# A tyrosine-centred antibody interface on an anti-sigma factor antagonist

One tyrosine on a surface helix gives this site its character: an aromatic ring with a polar hydroxyl, offering a binder both a greasy face and a hydrogen-bonding partner. The target is an anti-sigma factor antagonist from Bacillaceae, possibly a single domain of it. The binder is an antibody Fv, a heavy and a light variable domain.

Target sequence: MNISVKLLQESTRVKGDITGEIDAFTAPILREKLAEINVTENLYIELNLKDVSYMDSTGLGVFVGFYKSVNASNGHLELTGLSSRLKRLFDITGLGEIMDIRTASEEVKIDETV

Starting design, heavy and light chains: VH: EVQLQQSGPVLVKPGASVKISCKASGYNLAYYYMHWVRQSNGKSLEWIGRILGLLSLTSYKHNFKDKASLTVDKSSSTAYMELHSLTSEDSAVYYCARSKLDYWGQGTTLTVSS VL: QAVVTQESALTTSPGETVTLTCRSSTGAGLTRLTVNWVQEKPDHLFTGLIAGAINRVPGVPARFSGSLIGDKAALTITGAQTEDEAIYFCALRYLTNYVFGGGTKLTVL

Predicted structure:
């Protein structure tokens, strides 16, 4: 079981790519990597989960804890690229309505609409 | 049938504090952000803050950080906003609104008059 | 902070199609997650119309629809009715907070 977390932090934005499996063995690694983010006031954080093949309740707890810390600094956390299966883990617990979560099919930029 | 019922109009003197209630029915208050918004005398709506009972999260617009205090009582399904150190500039109609601004309370008129 | 711009007033007639627009001073960045439409009727009666740019709130008539067009969010009323005379606000979410537009007063003659 492995996890890769790549973070790019700019002054007002963080973009992260998370790859692999998130479970009880890898969740501490994810938590430590997310803690490296300098969470300043009004920070916008996008974490791309398109390459996350598995996640359990331990992994869900890491994202909930991080969401709370980001919101404490009036920041914003967006999770992107999720499969429908991973999205359901958030929905089962009621967090899908609370957290900003986009599946790959839901990514839409502003366009002219006919 | 989601309903948000707010407490009645309030007249107070400058320097006072007031607590406005918003009783929710038809859903579980803890699982949704409650937003607070005000409208002063023909002006646009101004967002004050939000609270989520499930995760014990609050967020405030910067200029309301020391003006407003948001709480939730899950047992009575009621959200509260306390406003402090009131001035005539705080005279407005105050609204609670559920997450995504889909359901609104009827408003509470606050008049601060010397 | 960002400024949200709406038409100040529009006039239409019963049966006509009218489109209200909303955009941010920070330019194009609107997504389905950030846009809401709210109606204010007389006596400070606020009702949610559209959540997430396109999703009608349950109970809202089908003549109301939301969309994203270029750098703008749009609220379209297809076949306006006299009871649609109201003030319409868009709300854009930036980080944790909403910023409201100034509202569009729709007159239906």
């Amino acid at each position: 079981m492995n996890i890769s977390v790549k973070l790019l932090q700019e002054s007002t934005r963080v973009k992260g790519d998370i790859t692999g499996e998130i479970d009880a063995f890898t969740a501490p690694i994810l938590r430590e990597k997310l803690a490296e983010i300098n969470v300043t006031e009004n920070l916008y954080i996008e974490l791309n989960l398109k390459d996350v093949s598995y996640m359990d309740s331990t992994g869900l707890g890491v994202f909930v804890g991080f969401y709370k810390s980001v919101n404490a600094s009036n920041g914003h956390l967006e999770l992107t690229g999720l499969s429908s299966r991973l999205k359901r883990l958030f929905d089962i617990t009621g967090l899908g309505e609370i957290m900003d979560i986009r599946t790959a099919s839901e990514e839409v930029k502003i366009d002219e609409t006919v | 049938e989601v309903q948000l019922q707010q407490s009645g109009p309030v007249l107070v003197k400058p320097g006072a504090s007031v607590k406005i209630s918003c009783k929710a029915s038809g859903y579980n208050l803890a699982y949704y952000y409650m937003h607070w918004v005000r409208q002063s005398n023909g002006k646009s709506l101004e967002w004050i803050g939000r609270i989520l009972g499930l995760l014990s999260l609050t967020s405030y617009k910067h200029n309301f950080k020391d003006k407003a205090s948001l709480t939730v009582d899950k047992s009575s399904s009621t959200a509260y906003m306390e406003l402090h150190s009131l001035t005539s500039e705080d005279s407005a109609v105050y609204y609670c609104a559920r997450s995504k601004l889909d359901y609104w309370g009827q408003g509470t008129t606050l008049t601060v008059s010397s | 902070q960002a400024v949200v711009t709406q038409e100040s007033a529009l006039t239409t007639s019963p049966g006509e199609t009218v489109t209200l627009t909303c955009r941010s001073s920070t330019g194009a960045g609107l997504t389905r997650l950030t846009v809401n439409w709210v109606q204010e009727k007389p006596d400070h009666l606020f009702t949610g119309l559209i959540a997430g740019a396109i999703n009608r709130v349950p109970g809202v008539p089908a003549r109301f629809s939301g969309s994203l067009i270029g750098d703008k969010a749009a609220l379209t009323i297809t076949g306006a009715q006299t009871e649609d005379e109201a003030i319409y606000f868009c709300a854009l979410r930036y980080l944790t907070n909403y910023v409201f537009g100034g509202g569009t007063k729709l007159t239906v003659l």

The tyrosine is Y67. Residues are numbered sequentially along each chain, not by an antibody scheme; binder residues are labelled heavy or light, and unlabelled ones belong to the target. The structures are models, and every effect on binding given here comes from a computed interface score, not from an experiment.

In the starting model, heavy Y33 hydrogen-bonds to Y67, while heavy L55 and L57 rest against the same helix. Heavy R50 hydrogen-bonds to N71, heavy L52 meets I98, and heavy K100 forms a salt bridge with E97. On the light chain, L95 and T96 cover the N74 turn and nearby strands, L33 touches D100 and R102, and R93 pairs with D100 and hydrogen-bonds to H76. Each round below changes the current lead, which at first is this starting design.

## The strand edge, the Y67 helix and the I110 loop

The first round makes the light-chain mutation L95F in CDR-L3. The leucine lies against N42, Y44 and H76. Predicted binding is essentially unchanged, and the lead stays as it is. Phenylalanine keeps those neighbours and adds L43 and G75; the wider contact suggests that the site has room for a larger hydrophobic side chain, though the extra reach brings no clear benefit by itself.

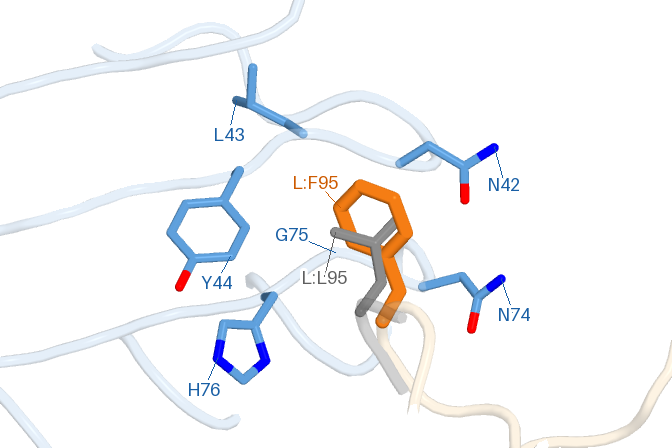
Close-up of light L95F with target residues N42, L43, Y44, N74, G75 and H76; the old side chain is gray, the new one orange and the target blue. Here and below, any dashes link polar atoms that lie close in one sampled model; only those that persist from model to model count as bonds in the text.

The next round joins heavy L57Y to light T96V. Heavy L57 sits on Y67, K68 and N71, and light T96 touches N74. The modelled interaction becomes much weaker, so the lead is kept. Neither new residue can be placed with confidence. Tyrosine is bulkier than leucine, and valine lacks threonine's hydroxyl; either could plausibly hurt, and the pair cannot say which does.

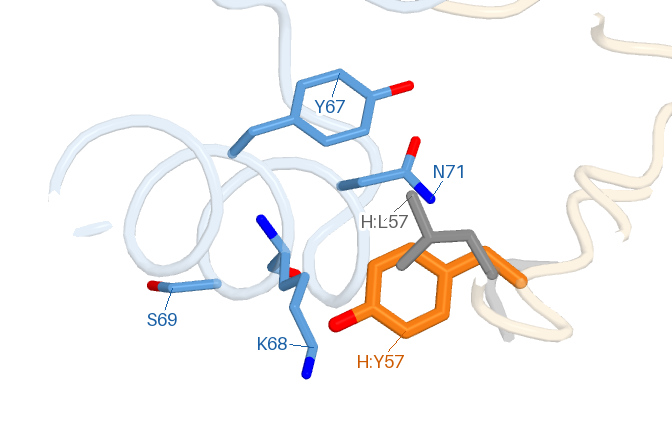
Close-up of heavy L57Y beside target residues Y67, K68, S69 and N71.

Light G29S tests CDR-L1, where the glycine only grazes I110. Predicted binding holds level and the mutation is not carried forward. The binder settles slightly differently in the model, and S29 has no lasting contact with the target. A small polar side chain probably matters little at such a marginal position.

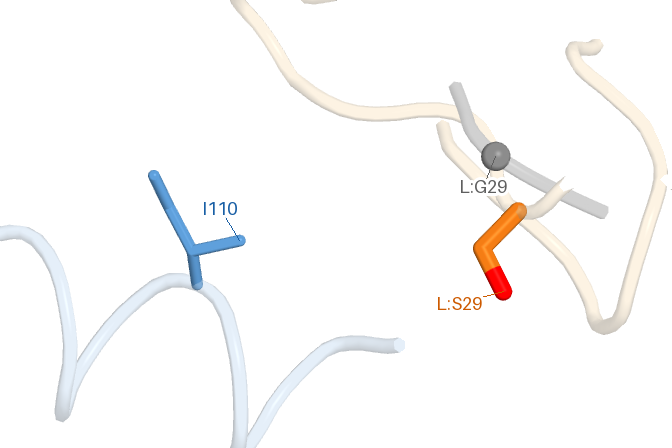
Close-up of light G29S near target residue I110.

Two heavy-chain mutations follow together, Y33V/L57H. Y33 supplies the hydrogen bond to Y67, and L57 covers Y67, K68 and N71. Predicted binding is much weaker, leaving the lead in place, and the model gives no reliable position for either replacement. Valine cannot make a side-chain hydrogen bond and histidine is more polar than leucine, so both are plausible causes, but their shares cannot be separated.

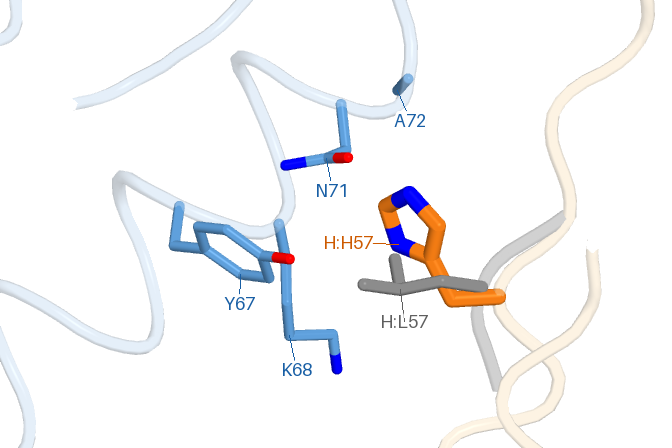
Close-up of heavy L57H, laid onto the earlier design's pose, with target residues Y67, K68, N71 and A72.

## The N74 turn and the V64 helix face

Light L95F returns, now paired with light N97L. L95 touches N42, Y44 and H76, whereas N97 has no steady contact with the target. The modelled interaction gets stronger, and L95F/N97L becomes the current lead. F95 again reaches N42, L43, Y44, G75 and H76, while L97 still touches nothing on the target. The pose moves, bringing heavy Y32 against E97 and light T96 against N71, with a new hydrogen bond from T96 to N74. Since L95F alone made no clear difference, L97 may help indirectly in this pairing, but the contacts do not show how.

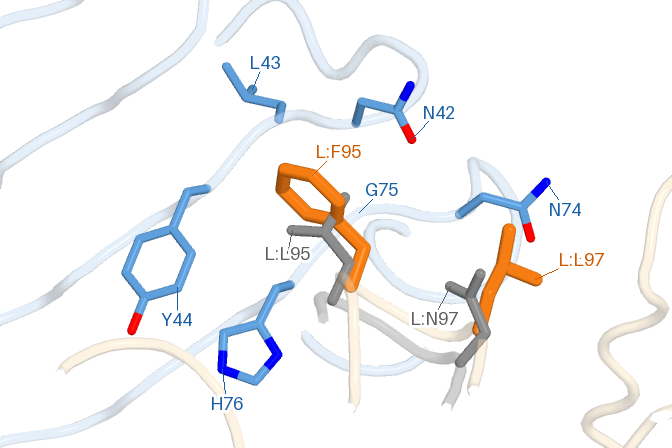
Close-up of light L95F/N97L with target residues N42, L43, Y44, N74, G75 and H76.

Heavy Y33D/light T31I comes next. Y33 still hydrogen-bonds to Y67; light T31 has no steady target contact. Predicted binding is much weaker than the current lead's, which therefore stands, and neither new side chain has a dependable placement. Aspartate is smaller than tyrosine, negatively charged and not aromatic, making it a poor stand-in beside Y67. That is a likely contributor, though T31I has not been separated from it.

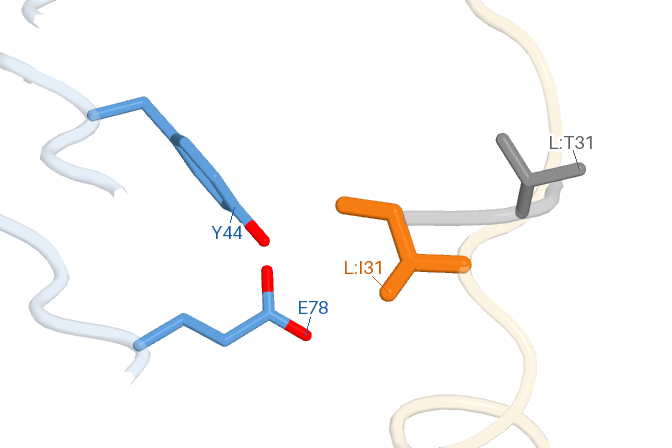
Close-up of light T31I with target residues Y44 and E78.

Heavy L55I, made alone, exchanges one hydrophobic side chain for another of the same size. L55 lies against V64, Y67 and K68. Even so, the modelled interaction is much weaker, and the lead keeps its leucine. I55 has no trustworthy position in the model. Because the two residues differ mainly in where they branch, shape rather than greasiness is the likelier problem.

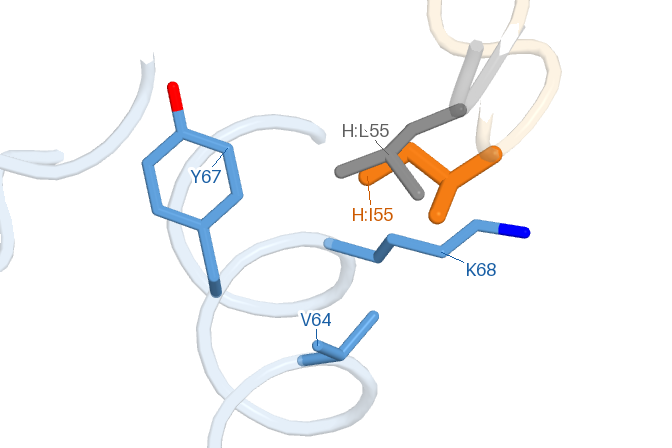
Close-up of heavy L55I against target residues V64, Y67 and K68.

## Y44 and the neighbouring turn

Light R32Y replaces a CDR-L1 arginine that rests on Y44 but lies close to R13, a target residue of like charge. Predicted binding is stronger, and R32Y joins the current lead. Y32 keeps the contact with Y44. The probable gain is relief from repulsion between two positive charges, with an aromatic ring in place of the arginine.

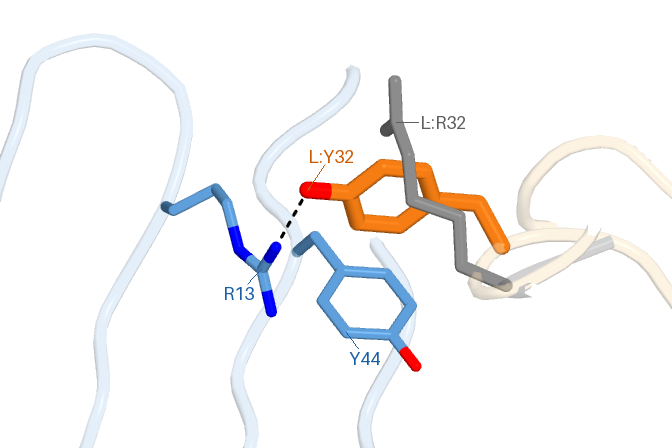
Close-up of light R32Y with target residues R13 and Y44.

Light T96Q lengthens a polar side chain in CDR-L3. In the current lead, T96 touches N71 and N74 and hydrogen-bonds to N74. The outcome is a near tie, so threonine remains. The pose shifts, and Q96 keeps both neighbours while its side chain hydrogen-bonds to N71 and to the backbone of G75; its own backbone hydrogen-bonds to N74. These added bonds bring no clear predicted gain, perhaps because glutamine is more flexible and costs more to hold still.

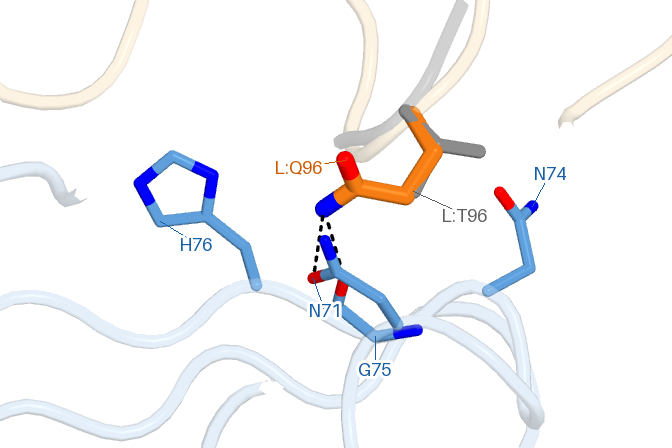
Close-up of light T96Q with target residues N71, N74, G75 and H76.

Light F95V shortens the side chain that spans N42, L43, Y44, G75 and H76. The modelled interaction gets much weaker, and F95 stays in the lead. V95 cannot be positioned with confidence. Leucine and phenylalanine scored alike here in the starting design, so lost reach, more than lost aromaticity, is the reasonable inference: valine is smaller than both.

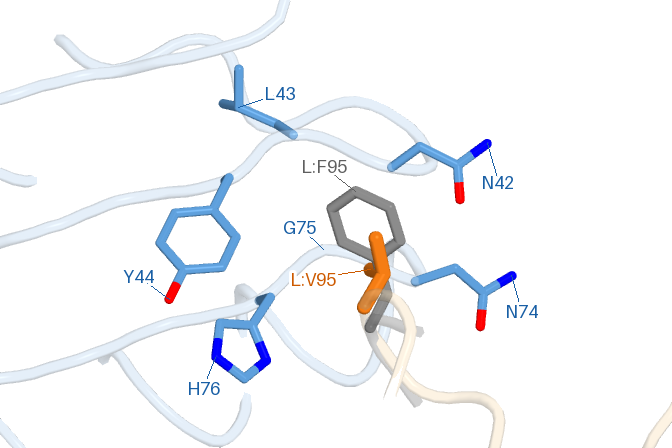
Close-up of light F95V with target residues N42, L43, Y44, N74, G75 and H76.

## The heavy-chain face

Heavy Y31W enlarges an aromatic residue in CDR-H1. Y31 only skims T93, G94 and I98. Predicted binding is about the same, and the tryptophan is not adopted. W31 makes firmer contact with G94, L95 and I98, and heavy L57 also reaches A72. On contacts alone one might expect a gain; they do not explain its absence.

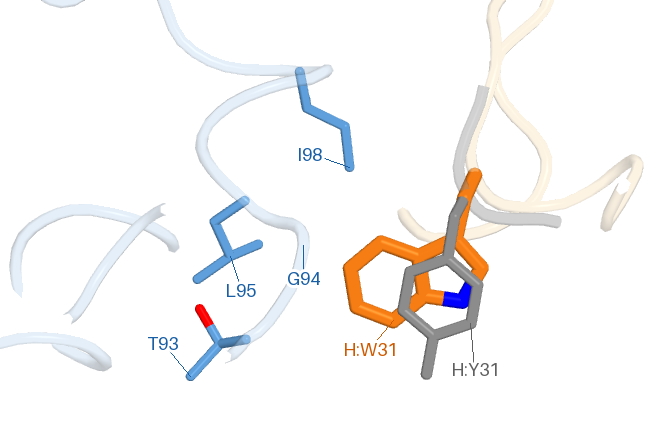
Close-up of heavy Y31W with target residues T93, G94, L95 and I98.

Heavy Y33T/light G29I combines the Y67 position with the edge of CDR-L1. Y33 hydrogen-bonds to Y67, and light G29 has a faint contact with T113. Predicted binding falls far below that of the current lead, which is retained. Neither replacement is placed reliably. Threonine keeps a hydroxyl but loses the ring and much of the length, so it may fail to replace tyrosine; isoleucine at light 29 could also contribute.

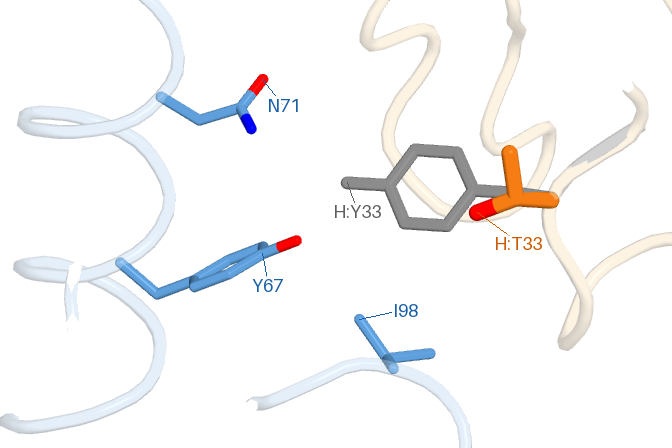
Close-up of heavy Y33T, laid onto the earlier design's pose, with target residues Y67, N71 and I98.

Heavy R50L removes a positive charge from CDR-H2. In the current lead, R50 has only slight contact with Y67 and N71, without the hydrogen bond to N71 seen at the start. The modelled interaction is nevertheless much weaker, and R50 stays. L50 has no confident placement. Leucine cannot offer arginine's charge or hydrogen bonding, a likely handicap beside polar N71, though such slight contacts do not account for the size of the loss.

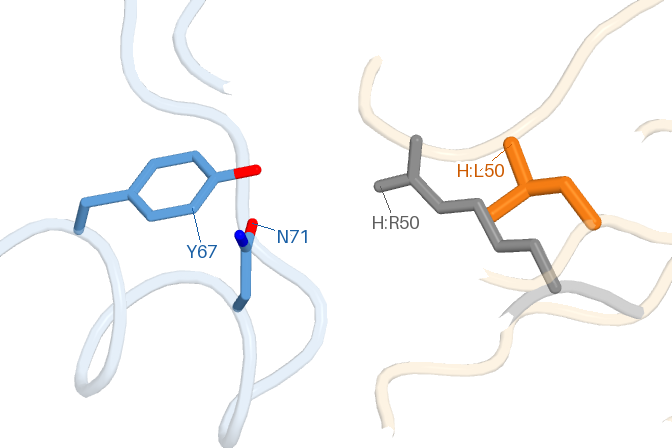
Close-up of heavy R50L with target residues Y67 and N71.

## The H76, E78 and D100 patch

Light T34Y introduces a large aromatic side chain in CDR-L1, where T34 has no steady target contact. Predicted binding is stronger, and the mutation enters the current lead. The pose adjusts, and Y34 now lies against H76 and D100 and hydrogen-bonds to E78. Tyrosine's size and hydroxyl plausibly suit this patch, letting a formerly idle position take part in the interface.

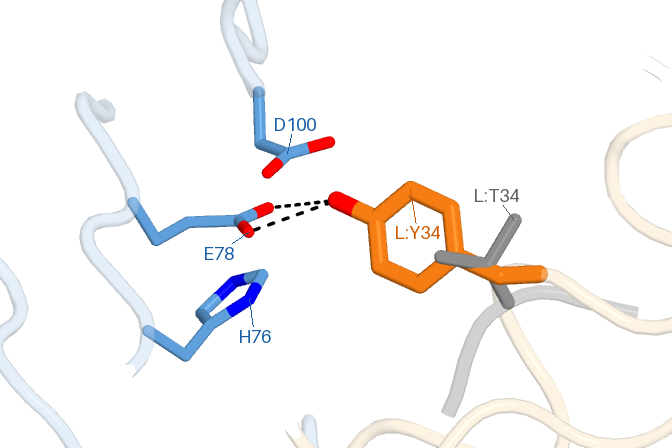
Close-up of light T34Y with target residues H76, E78 and D100.

Light T31E puts a negative charge at another CDR-L1 position without steady target contact. The prediction barely moves, and T31 is kept. E31 also finds no lasting partner, which fits a side chain that points at nothing in particular on the target.

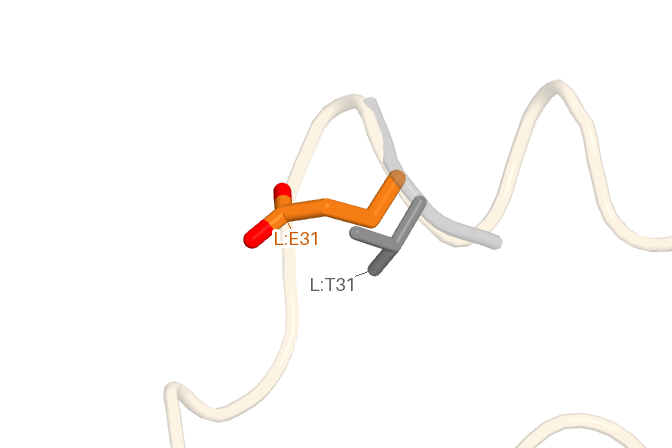
Close-up of light T31E, with no target residue close enough to be drawn.

Heavy Y33I/light T96V alters two hydrogen-bonding residues at once: Y33, bonded to Y67, and T96, bonded to N74 and resting on N71 and N74. The modelled interaction is much weaker, and the lead is unchanged. Both new residues lack a confident position. Isoleucine and valine have no side-chain group for hydrogen bonding, so lost polarity is a fair suspicion, with the blame still shared.

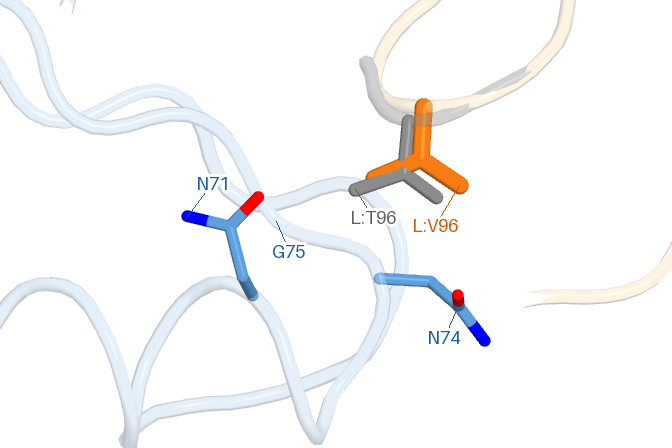
Close-up of light T96V, laid onto the earlier design's pose, with target residues N71, N74 and G75.

Light A28I adds hydrophobic bulk in CDR-L1, at a position where A28 has no steady contact with the target. Predicted binding stays level and alanine is retained. I28 makes no lasting contact either, while heavy L57 loses its contact with K68. The new bulk apparently finds no target surface to cover.

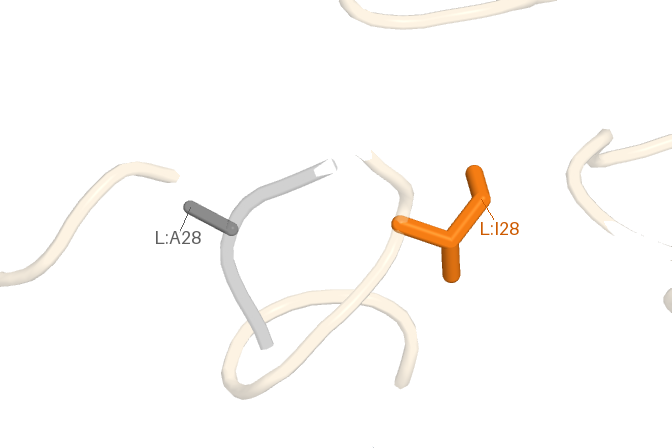
Close-up of light A28I, with the old binder laid onto the new pose and no target residue close enough to be drawn.

Light R93H changes the CDR-L3 arginine that forms a salt bridge with D100. Predicted binding is much weaker, and R93 remains in the lead. H93 has no steady target contact; light Y34 also loses its hydrogen bond to E78, and light F95 its contact with L43. Histidine is shorter and usually less positively charged than arginine, so it is probably a poor partner for D100.

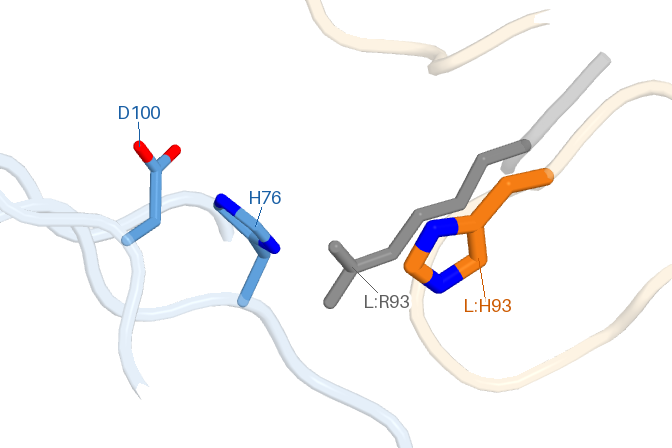
Close-up of light R93H with target residues H76 and D100.

The best design is therefore the one that carries light L95F/N97L/R32Y/T34Y, with the heavy chain as it began. Its predicted binding is far stronger than that of the starting design.

Final design, heavy and light chains: VH: EVQLQQSGPVLVKPGASVKISCKASGYNLAYYYMHWVRQSNGKSLEWIGRILGLLSLTSYKHNFKDKASLTVDKSSSTAYMELHSLTSEDSAVYYCARSKLDYWGQGTTLTVSS VL: QAVVTQESALTTSPGETVTLTCRSSTGAGLTYLYVNWVQEKPDHLFTGLIAGAINRVPGVPARFSGSLIGDKAALTITGAQTEDEAIYFCALRYFTLYVFGGGTKLTVL

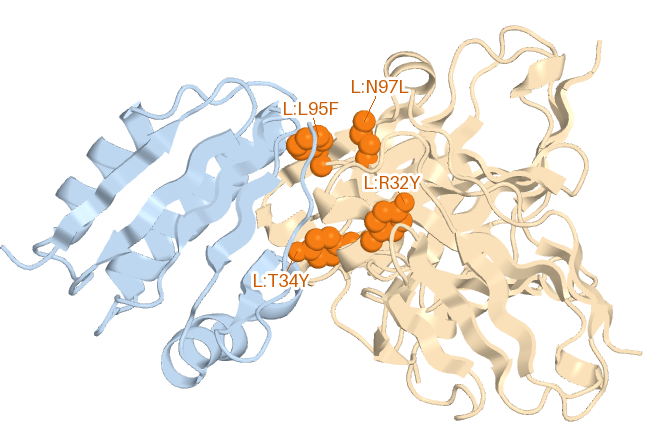
The whole final complex, with the target pale blue, the binder pale orange and the side chains that differ from the start shown as orange spheres.

## What this target wants from a binder

Around Y67, the predictions favor tyrosine at heavy 33. Valine, aspartate, threonine and isoleucine all accompany much weaker predicted binding, though each came with a second mutation. Heavy 55 favors leucine, since isoleucine alone is much worse. Leucine also looks safest at heavy 57, where tyrosine and histidine were tried only in pairs. Heavy 50 favors arginine over leucine.

Across the strand edge, light 95 wants a hydrophobic side chain with reach: leucine or phenylalanine, not valine. Leucine at light 97 is favored alongside F95, for reasons the contacts leave open. Light 96 accepts threonine or glutamine; valine there is suspect but never isolated.

Charge matters at the other end. Light 93 favors arginine facing D100, and light 34 favors tyrosine near H76, E78 and D100. At light 32, tyrosine is preferred to an arginine close to R13. Light 28, 29 and 31 tolerated the single mutations tried but gained nothing, as did tryptophan at heavy 31. Heavy K100 with E97 and heavy L52 with I98 persist in the final model, but were never varied, so their importance remains untested.